User: The target is a DUF4298 domain-containing protein from Peptoniphilaceae.

Target sequence: MDYNYLNELNEIYEDHEKLMENLKKALEEFVDHQDKYKRLVTYYYSEDFTKDMDASNRGEIGDDINQAVLSEDAIYDLMGENYYTGLALLETANDLIQDK

Starting minibinder: PEFPPSLATQDSLVYAAIGIVLALEGGPTEDEYTEMIDALEDLYDLAQADYDAVDPDNEEGVAVLERLMDAIQDSIENLEAAQAELQ

The predicted pose of the binder on its target:
Amino acid sequence: MDYNYLNELNEIYEDHEKLMENLKKALEEFVDHQDKYKRLVTYYYSEDFTKDMDASNRGEIGDDINQAVLSEDAIYDLMGENYYTGLALLETANDLIQDK
Amino acid sequence: PEFPPSLATQDSLVYAAIGIVLALEGGPTEDEYTEMIDALEDLYDLAQADYDAVDPDNEEGVAVLERLMDAIQDSIENLEAAQAELQ
Repeated sequence: MDYNYLNELNEIYEDHEKLMENLKKALEEFVDHQDKYKRLVTYYYSEDFTKDMDASNRGEIGDDINQAVLSEDAIYDLMGENYYTGLALLETANDLIQDK
Repeated sequence: PEFPPSLATQDSLVYAAIGIVLALEGGPTEDEYTEMIDALEDLYDLAQADYDAVDPDNEEGVAVLERLMDAIQDSIENLEAAQAELQ
């Protein structure tokens, strides 16, 4: 009898345990970051965003300032990603409930 | 451009979804099932308000809100069934 397949099964078991631990920690960190994310969304809908984007487009903001958020699409695309992540989590929860 | 799910809906979605995933790991009590269902009912109300406000010509916005409302309804039904099994 060759029992070497048990080494592979134990590796799968350990890898899965580690993935579950990492996922739980990532979910908790994602929830904890939502307040800061909401500050970013509030800025996107503010008059300051429009004024800052216009200033960036006119070259009035120094190159030493990170201006990546000053585009029509950057924060909007992130909002989509945040929403679809939440929706995917809810849909995953439905699958887990059914397979309990 | 305005993103059709409001910030309140997005926030409620994230908290509800993650709360459910984490609670299922431990085997929820009957009261915890009730709390999750109540949170989803509140989320549904927020999503409905966003859906009522969305421009119907914004086909993508309509679709994302309909998908959310369907997922919420499925979750409530599944949680109610799981809660009933505790009885």

Advisor: All the structures and binding effects described here come from computational predictions, not from measurements.

User: What happens in the first trial, with Pro1→His in the binder's opening loop?

Advisor: It scores level with the start, which remains the running best. Histidine lies against the target's Tyr76 just as proline does, so either ring seems to serve.

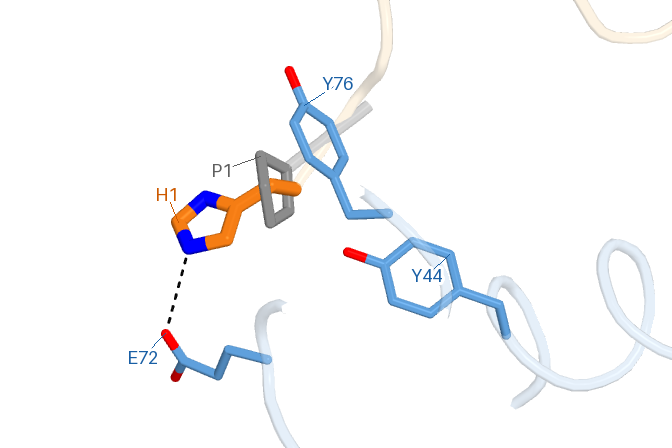
Pro1→His near target Tyr44, Glu72 and Tyr76, with the old side chain in gray, the new one in orange and target residues in blue. These views use one predicted model apiece and draw its polar contacts as dashes; only those that persist from model to model count as bonds in the text.

User: What about Arg67→Tyr, in helix 3?

Advisor: This change is predicted to improve binding and joins the running best. Arginine rests on target Leu87 and forms a salt bridge with Glu91. Tyrosine packs against both and hydrogen-bonds to Glu91, while binder Val64 loses a backbone hydrogen bond to target Tyr83. A broad ring with a polar tip plausibly suits this mix of nonpolar and acidic surface.

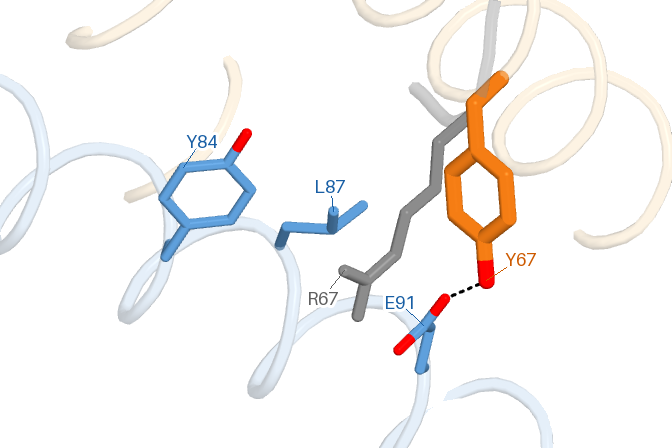
Arg67→Tyr beside target Tyr84, Leu87 and Glu91.

User: How does Gln10→Leu in helix 1 fare together with Tyr67→Asn?

Advisor: The pair scores below the running best and is dropped. Leucine keeps glutamine's contact with target Tyr83 but cannot make its hydrogen bond to Tyr37. The short asparagine only grazes target Leu87 and lets go of Glu91. Either loss could be responsible.

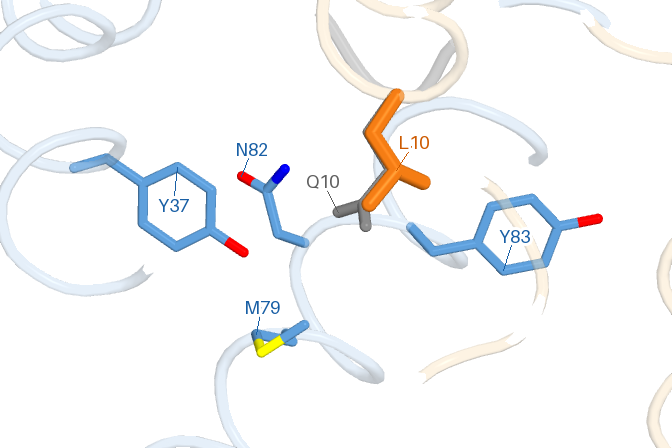
Gln10→Leu among target Tyr37, Met79, Asn82 and Tyr83.

User: And Ala17→Met, in helix 1?

Advisor: That brings a large predicted loss, so alanine stays. Both side chains touch target Leu89 and Leu90, but with methionine the binder's Phe3, Leu7 and Ile20 lose interactions with target Tyr45, Lys38 and Ala93, respectively. The likely reading is that the helices sit close here, and extra bulk shifts the binder along much of the interface.

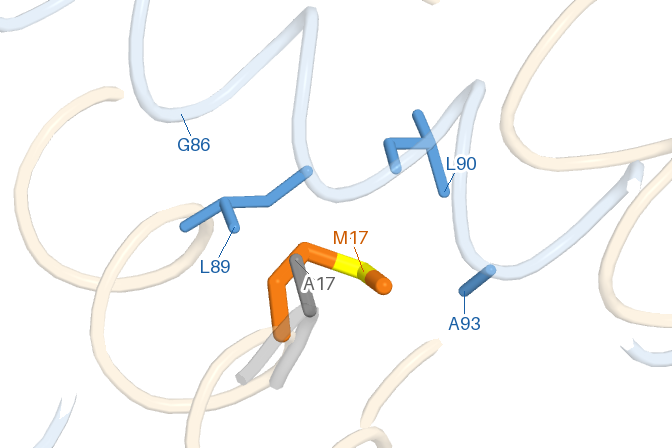
Ala17→Met facing target Gly86, Leu89, Leu90 and Ala93.

User: What does Pro1→His do with the binder's Tyr67 in place?

Advisor: Predicted binding is again essentially unchanged, and proline is retained. Either residue meets target Tyr76. Farther away, binder Leu24 gains target Ala93 and binder Asn78 hydrogen-bonds to target Gln98, while binder Leu22 leaves target Lys24.

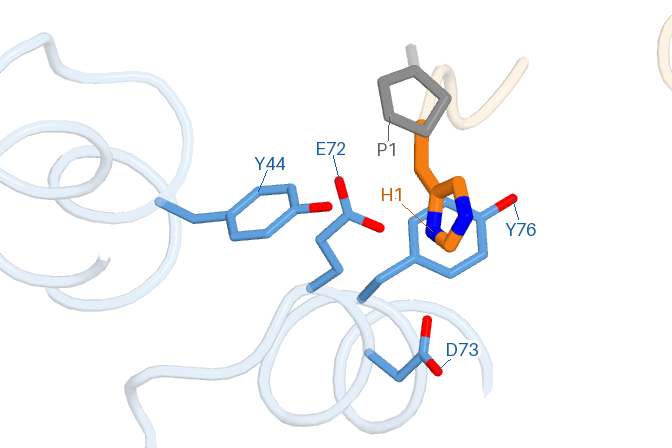
Pro1→His with target Tyr44, Glu72, Asp73 and Tyr76.

User: How about Leu13→Met, in helix 1?

Advisor: It is expected to reduce affinity and is not kept. Leucine nestles among target Tyr83, Gly86, Leu87 and Leu90, whereas methionine misses Leu90 here. The binder's Phe3 and Leu7 also lose contacts. In this design, branched leucine may fill the hollow better than a flexible, unbranched chain.

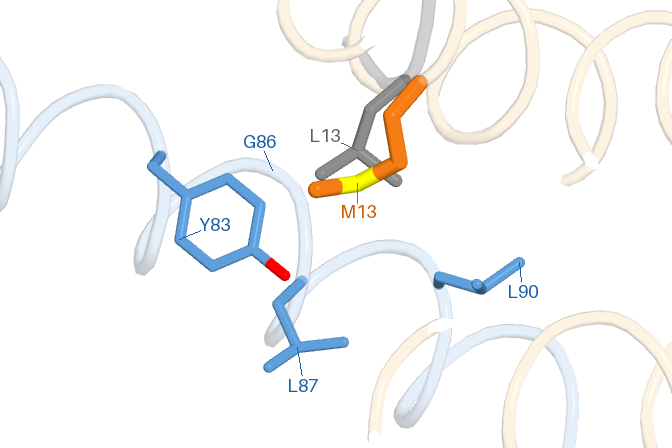
Leu13→Met among target Tyr83, Gly86, Leu87 and Leu90.

User: What comes of pairing Asn78→His with Leu79→Ile, in helix 3?

Advisor: The variant scores about even with the running best, and neither change is adopted. Asparagine hydrogen-bonds to target Asn94 and touches Ile97 and Gln98; histidine directs both its packing and its hydrogen bond to Gln98. Isoleucine preserves leucine's contact with target Ile97. It looks like an even exchange.

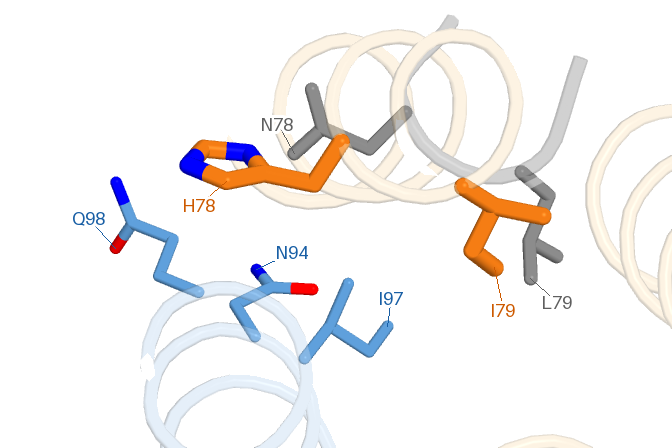
Asn78→His and Leu79→Ile opposite target Asn94, Ile97 and Gln98.

User: And Ile20→Leu in helix 1 with Leu68→Ile in helix 3?

Advisor: Together they are predicted to destabilize the complex, so both are set aside. Binder position 20 still touches target Ala93. At 68, isoleucine settles against target Tyr83, where leucine only brushes Tyr83 and Leu87. Binder Leu7 loses target Lys38, but the contacts offer no clear explanation.

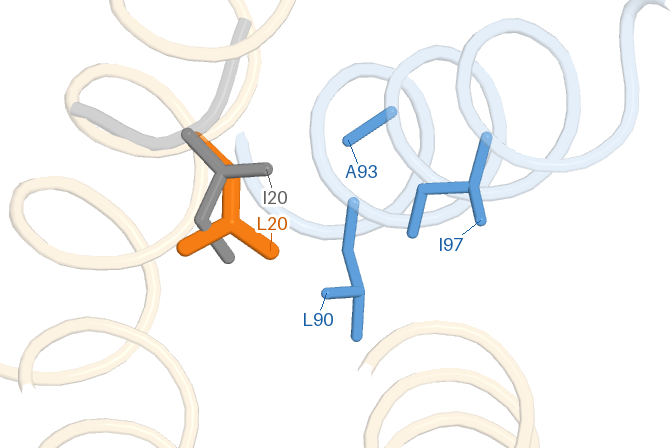
Ile20→Leu near target Leu90, Ala93 and Ile97.

User: What does Ile18→Val do in helix 1?

Advisor: It scores above the running best and takes its place. Isoleucine contacts target Leu27, Phe30, Val31 and Leu89, while valine, one carbon smaller, keeps Leu27 and Val31. Lost contacts do not explain a gain, though the smaller side chain may let the helix sit more comfortably.

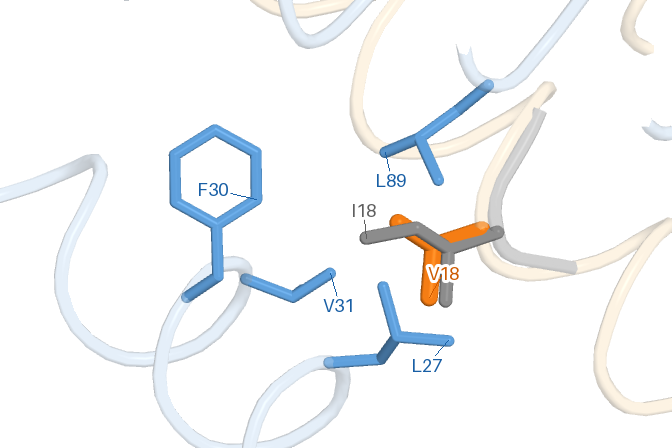
Ile18→Val against target Leu27, Phe30, Val31 and Leu89.

User: What about Pro4→Leu in the opening loop, plus Ser75→Leu in helix 3?

Advisor: This is a predicted gain, and both changes carry forward. Proline has no steady partner, but Leu4 reaches target Met79, Gly80 and Tyr83, as the binder's neighboring Phe3 loses its packing against target Tyr76 and Met79. Serine only skims the target, whereas Leu75 lies against its Leu90, Ala93 and Asn94. Both leucines cover largely nonpolar surface, which probably helps, although their contributions cannot be separated.

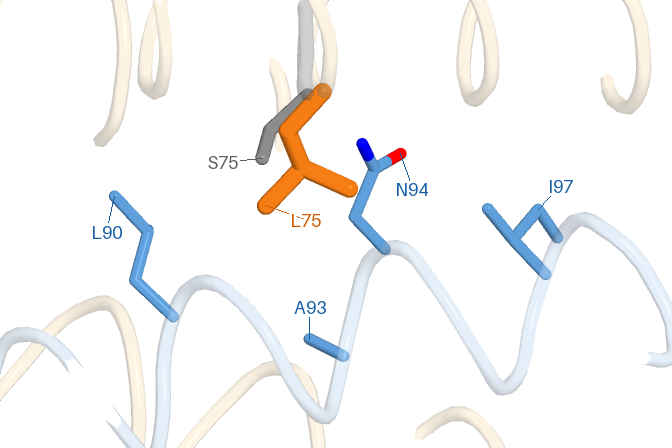
Ser75→Leu beside target Leu90, Ala93, Asn94 and Ile97.

User: How does Ile72→Val fare, in helix 3?

Advisor: No real difference is predicted, and isoleucine stays. Both residues make only glancing contact with target Leu90, so the missing methyl group probably matters little to the interface.

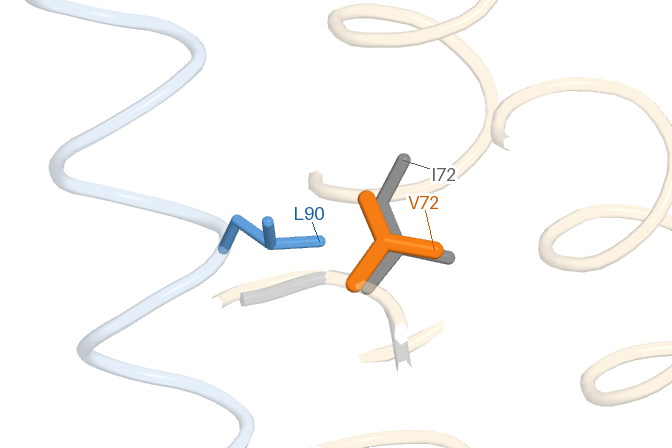
Ile72→Val near target Leu90.

User: What happens with Leu13→Met and Leu24→Pro together, in helix 1?

Advisor: They score on a par with the running best, which stands. This time methionine keeps all of leucine's target partners, including Leu90, which may be why it is tolerated. Proline gives up Leu24's packing against target Ala93 and Ile97, while binder Ile20 picks up Ile97. Both the surrounding design and the second change differ from the earlier methionine trial, so proline cannot be credited with a rescue.

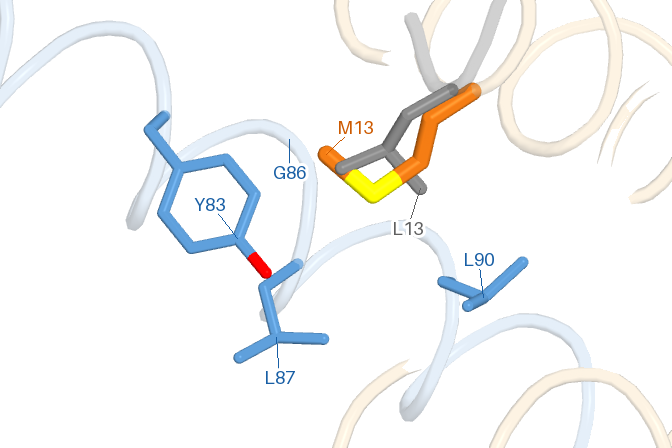
Leu13→Met with target Tyr83, Gly86, Leu87 and Leu90.

User: And Glu25→Met, also in helix 1?

Advisor: It is expected to enhance affinity and becomes part of the running best. Glutamate, which pairs with target Lys24 in the starting design, by now merely brushes target Met20. Methionine packs against Lys24, plausibly along the lysine's hydrocarbon stem. The binder's Tyr15, Val18 and Val21 also gain contacts with target Gln34, Phe30 and Leu89, respectively, suggesting a better-seated helix.

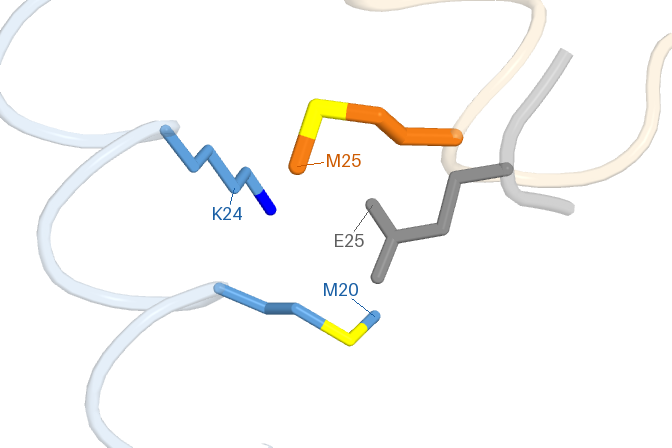
Glu25→Met beside target Met20 and Lys24.

User: What is the effect of Leu75→Tyr with Ala82→Asp, in helix 3?

Advisor: The combination is predicted to impair binding and is discarded. Tyrosine keeps target Leu90 and Asn94 but trades Ala93 for Glu91. Meanwhile binder Tyr67 loses its packing against target Leu87 and Glu91, and binder Leu68 leaves target Tyr83. Aspartate, like alanine, hardly reaches the target. The bulky ring may displace helix 3, though the aspartate could share the blame.

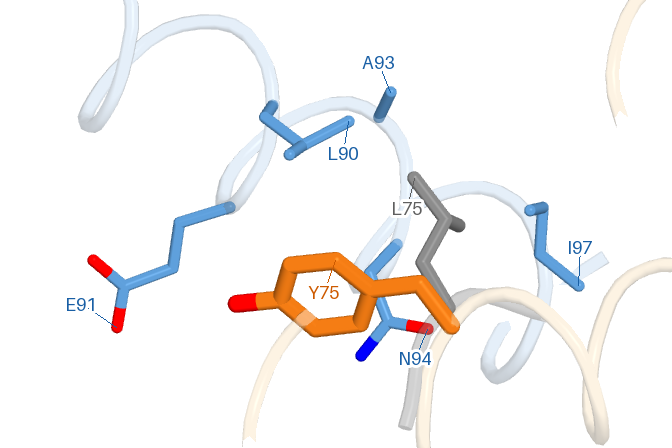
Leu75→Tyr among target Leu90, Glu91, Ala93, Asn94 and Ile97.

User: How about Asp11→Gln in helix 1 with Leu68→Asn in helix 3?

Advisor: This variant scores below the running best, so neither change stays. Glutamine still touches target Lys38 but lacks the charge for aspartate's salt bridge. Asparagine replaces leucine's packing against target Tyr83 with a hydrogen bond, and binder Leu13 loses target Leu90. The cost could come from the missing charge pair, the reduced nonpolar contact or both.

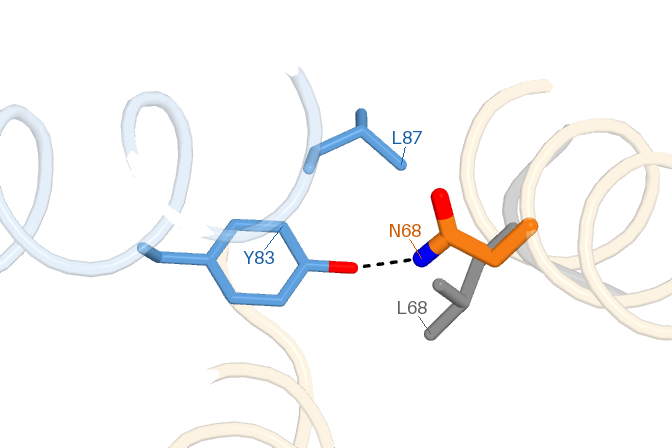
Leu68→Asn next to target Tyr83 and Leu87.

User: What does Asp74→Glu do in helix 3?

Advisor: Expected affinity holds steady, and aspartate is kept. The longer glutamate packs against and hydrogen-bonds to target Asn94, which aspartate scarcely reaches, but binder Leu68 loses target Tyr83. These effects may cancel, or the new bond may be worth little in competition with water.

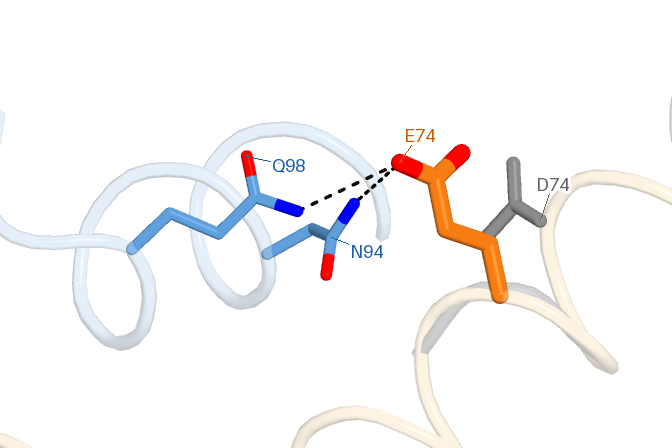
Asp74→Glu near target Asn94 and Gln98.

User: And Leu40→Ile, in helix 2?

Advisor: The prediction is neutral, leaving the running best as it is. Isoleucine makes firmer contact with target Leu90 than leucine does. That residue is already covered by the binder's Leu13, Ala17 and Leu75, so there may be little left to gain.

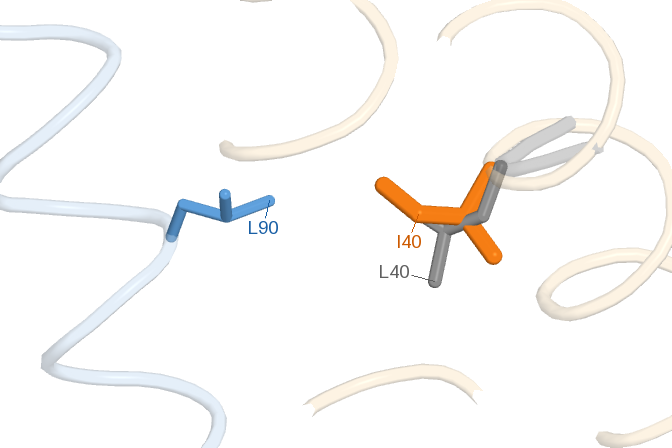
Leu40→Ile beside target Leu90.

User: How does Asn78→Leu fare, in helix 3?

Advisor: It roughly ties with the running best and is not adopted. Asparagine hydrogen-bonds to target Asn94 and touches Ile97. Leucine gives up the bond but packs against target Asn94, Ile97 and Gln98, while binder Leu68 slips off target Tyr83. Position 78 appears to accept either polar or nonpolar contact.

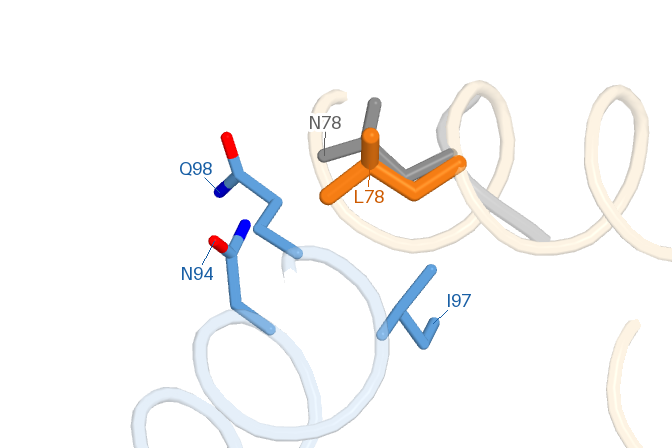
Asn78→Leu opposite target Asn94, Ile97 and Gln98.

User: What about Phe3→Met, in the opening loop?

Advisor: The modelled complex is about as stable as before, and phenylalanine remains. It only grazes target Tyr76, and methionine is similarly loose against Tyr76 and Tyr84. With binder Leu4 occupying the nearby patch, position 3 seems to contribute little.

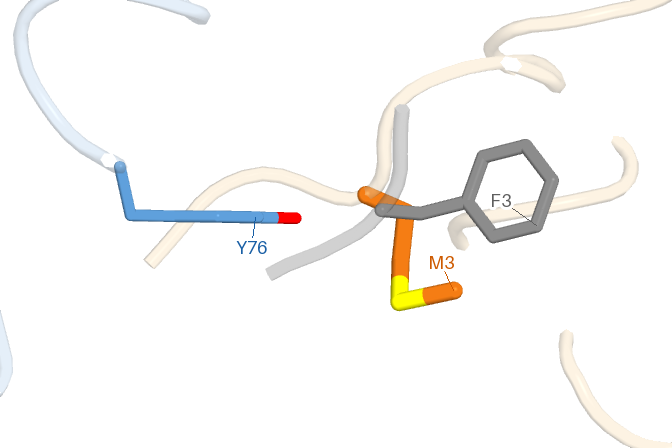
Phe3→Met near target Tyr76.

User: Which design ranks highest overall?

Advisor: The one carrying Pro4→Leu, Ile18→Val, Glu25→Met, Arg67→Tyr and Ser75→Leu. It scores far above the start, and its interface is predicted with confidence.

Final sequence: PEFLPSLATQDSLVYAAVGIVLALMGGPTEDEYTEMIDALEDLYDLAQADYDAVDPDNEEGVAVLEYLMDAIQDLIENLEAAQAELQ

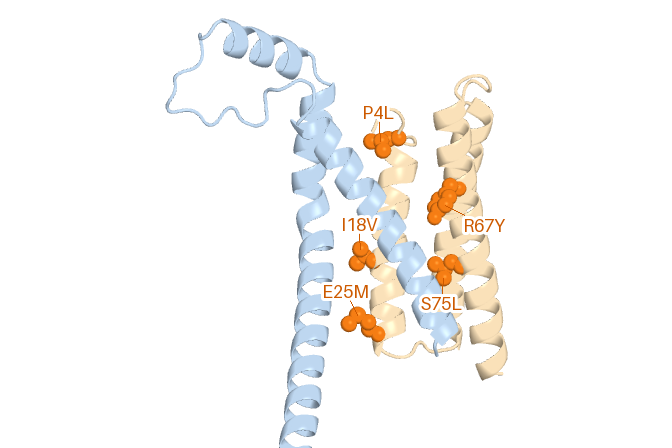
The whole final complex, with the target in pale blue, the binder in pale orange and the side chains that differ from the start as orange spheres.

User: So what does this target want from a binder?

Advisor: The predictions favor a closely fitted, mostly nonpolar face built from binder helices 1 and 3 and the opening loop. Along helix 1, they favor leucine at 13 between target Tyr83 and Leu90, a small alanine at 17 against Leu89 and Leu90, a compact valine at 18 by Leu27 and Val31, and methionine at 25 along Lys24. In helix 3, tyrosine at 67 supplies both packing and a hydrogen bond at target Leu87 and Glu91. Leucines at binder positions 4 and 75 are favored as a pair, covering the target around Met79 and Ala93.

On weaker evidence from paired changes, the predictions also favor keeping the binder's Gln10, Ile20 and Leu68, along with an acidic Asp11 opposite target Lys38. They argue most strongly against bulk at binder position 17, and more tentatively against a large ring at 75 or a short polar residue at 67 or 68. The substitutions tried at 1, 3, 40, 72, 74, 78 and 79 make little predicted difference, even when they add contacts, so a side chain's fit appears to matter more than how much it touches.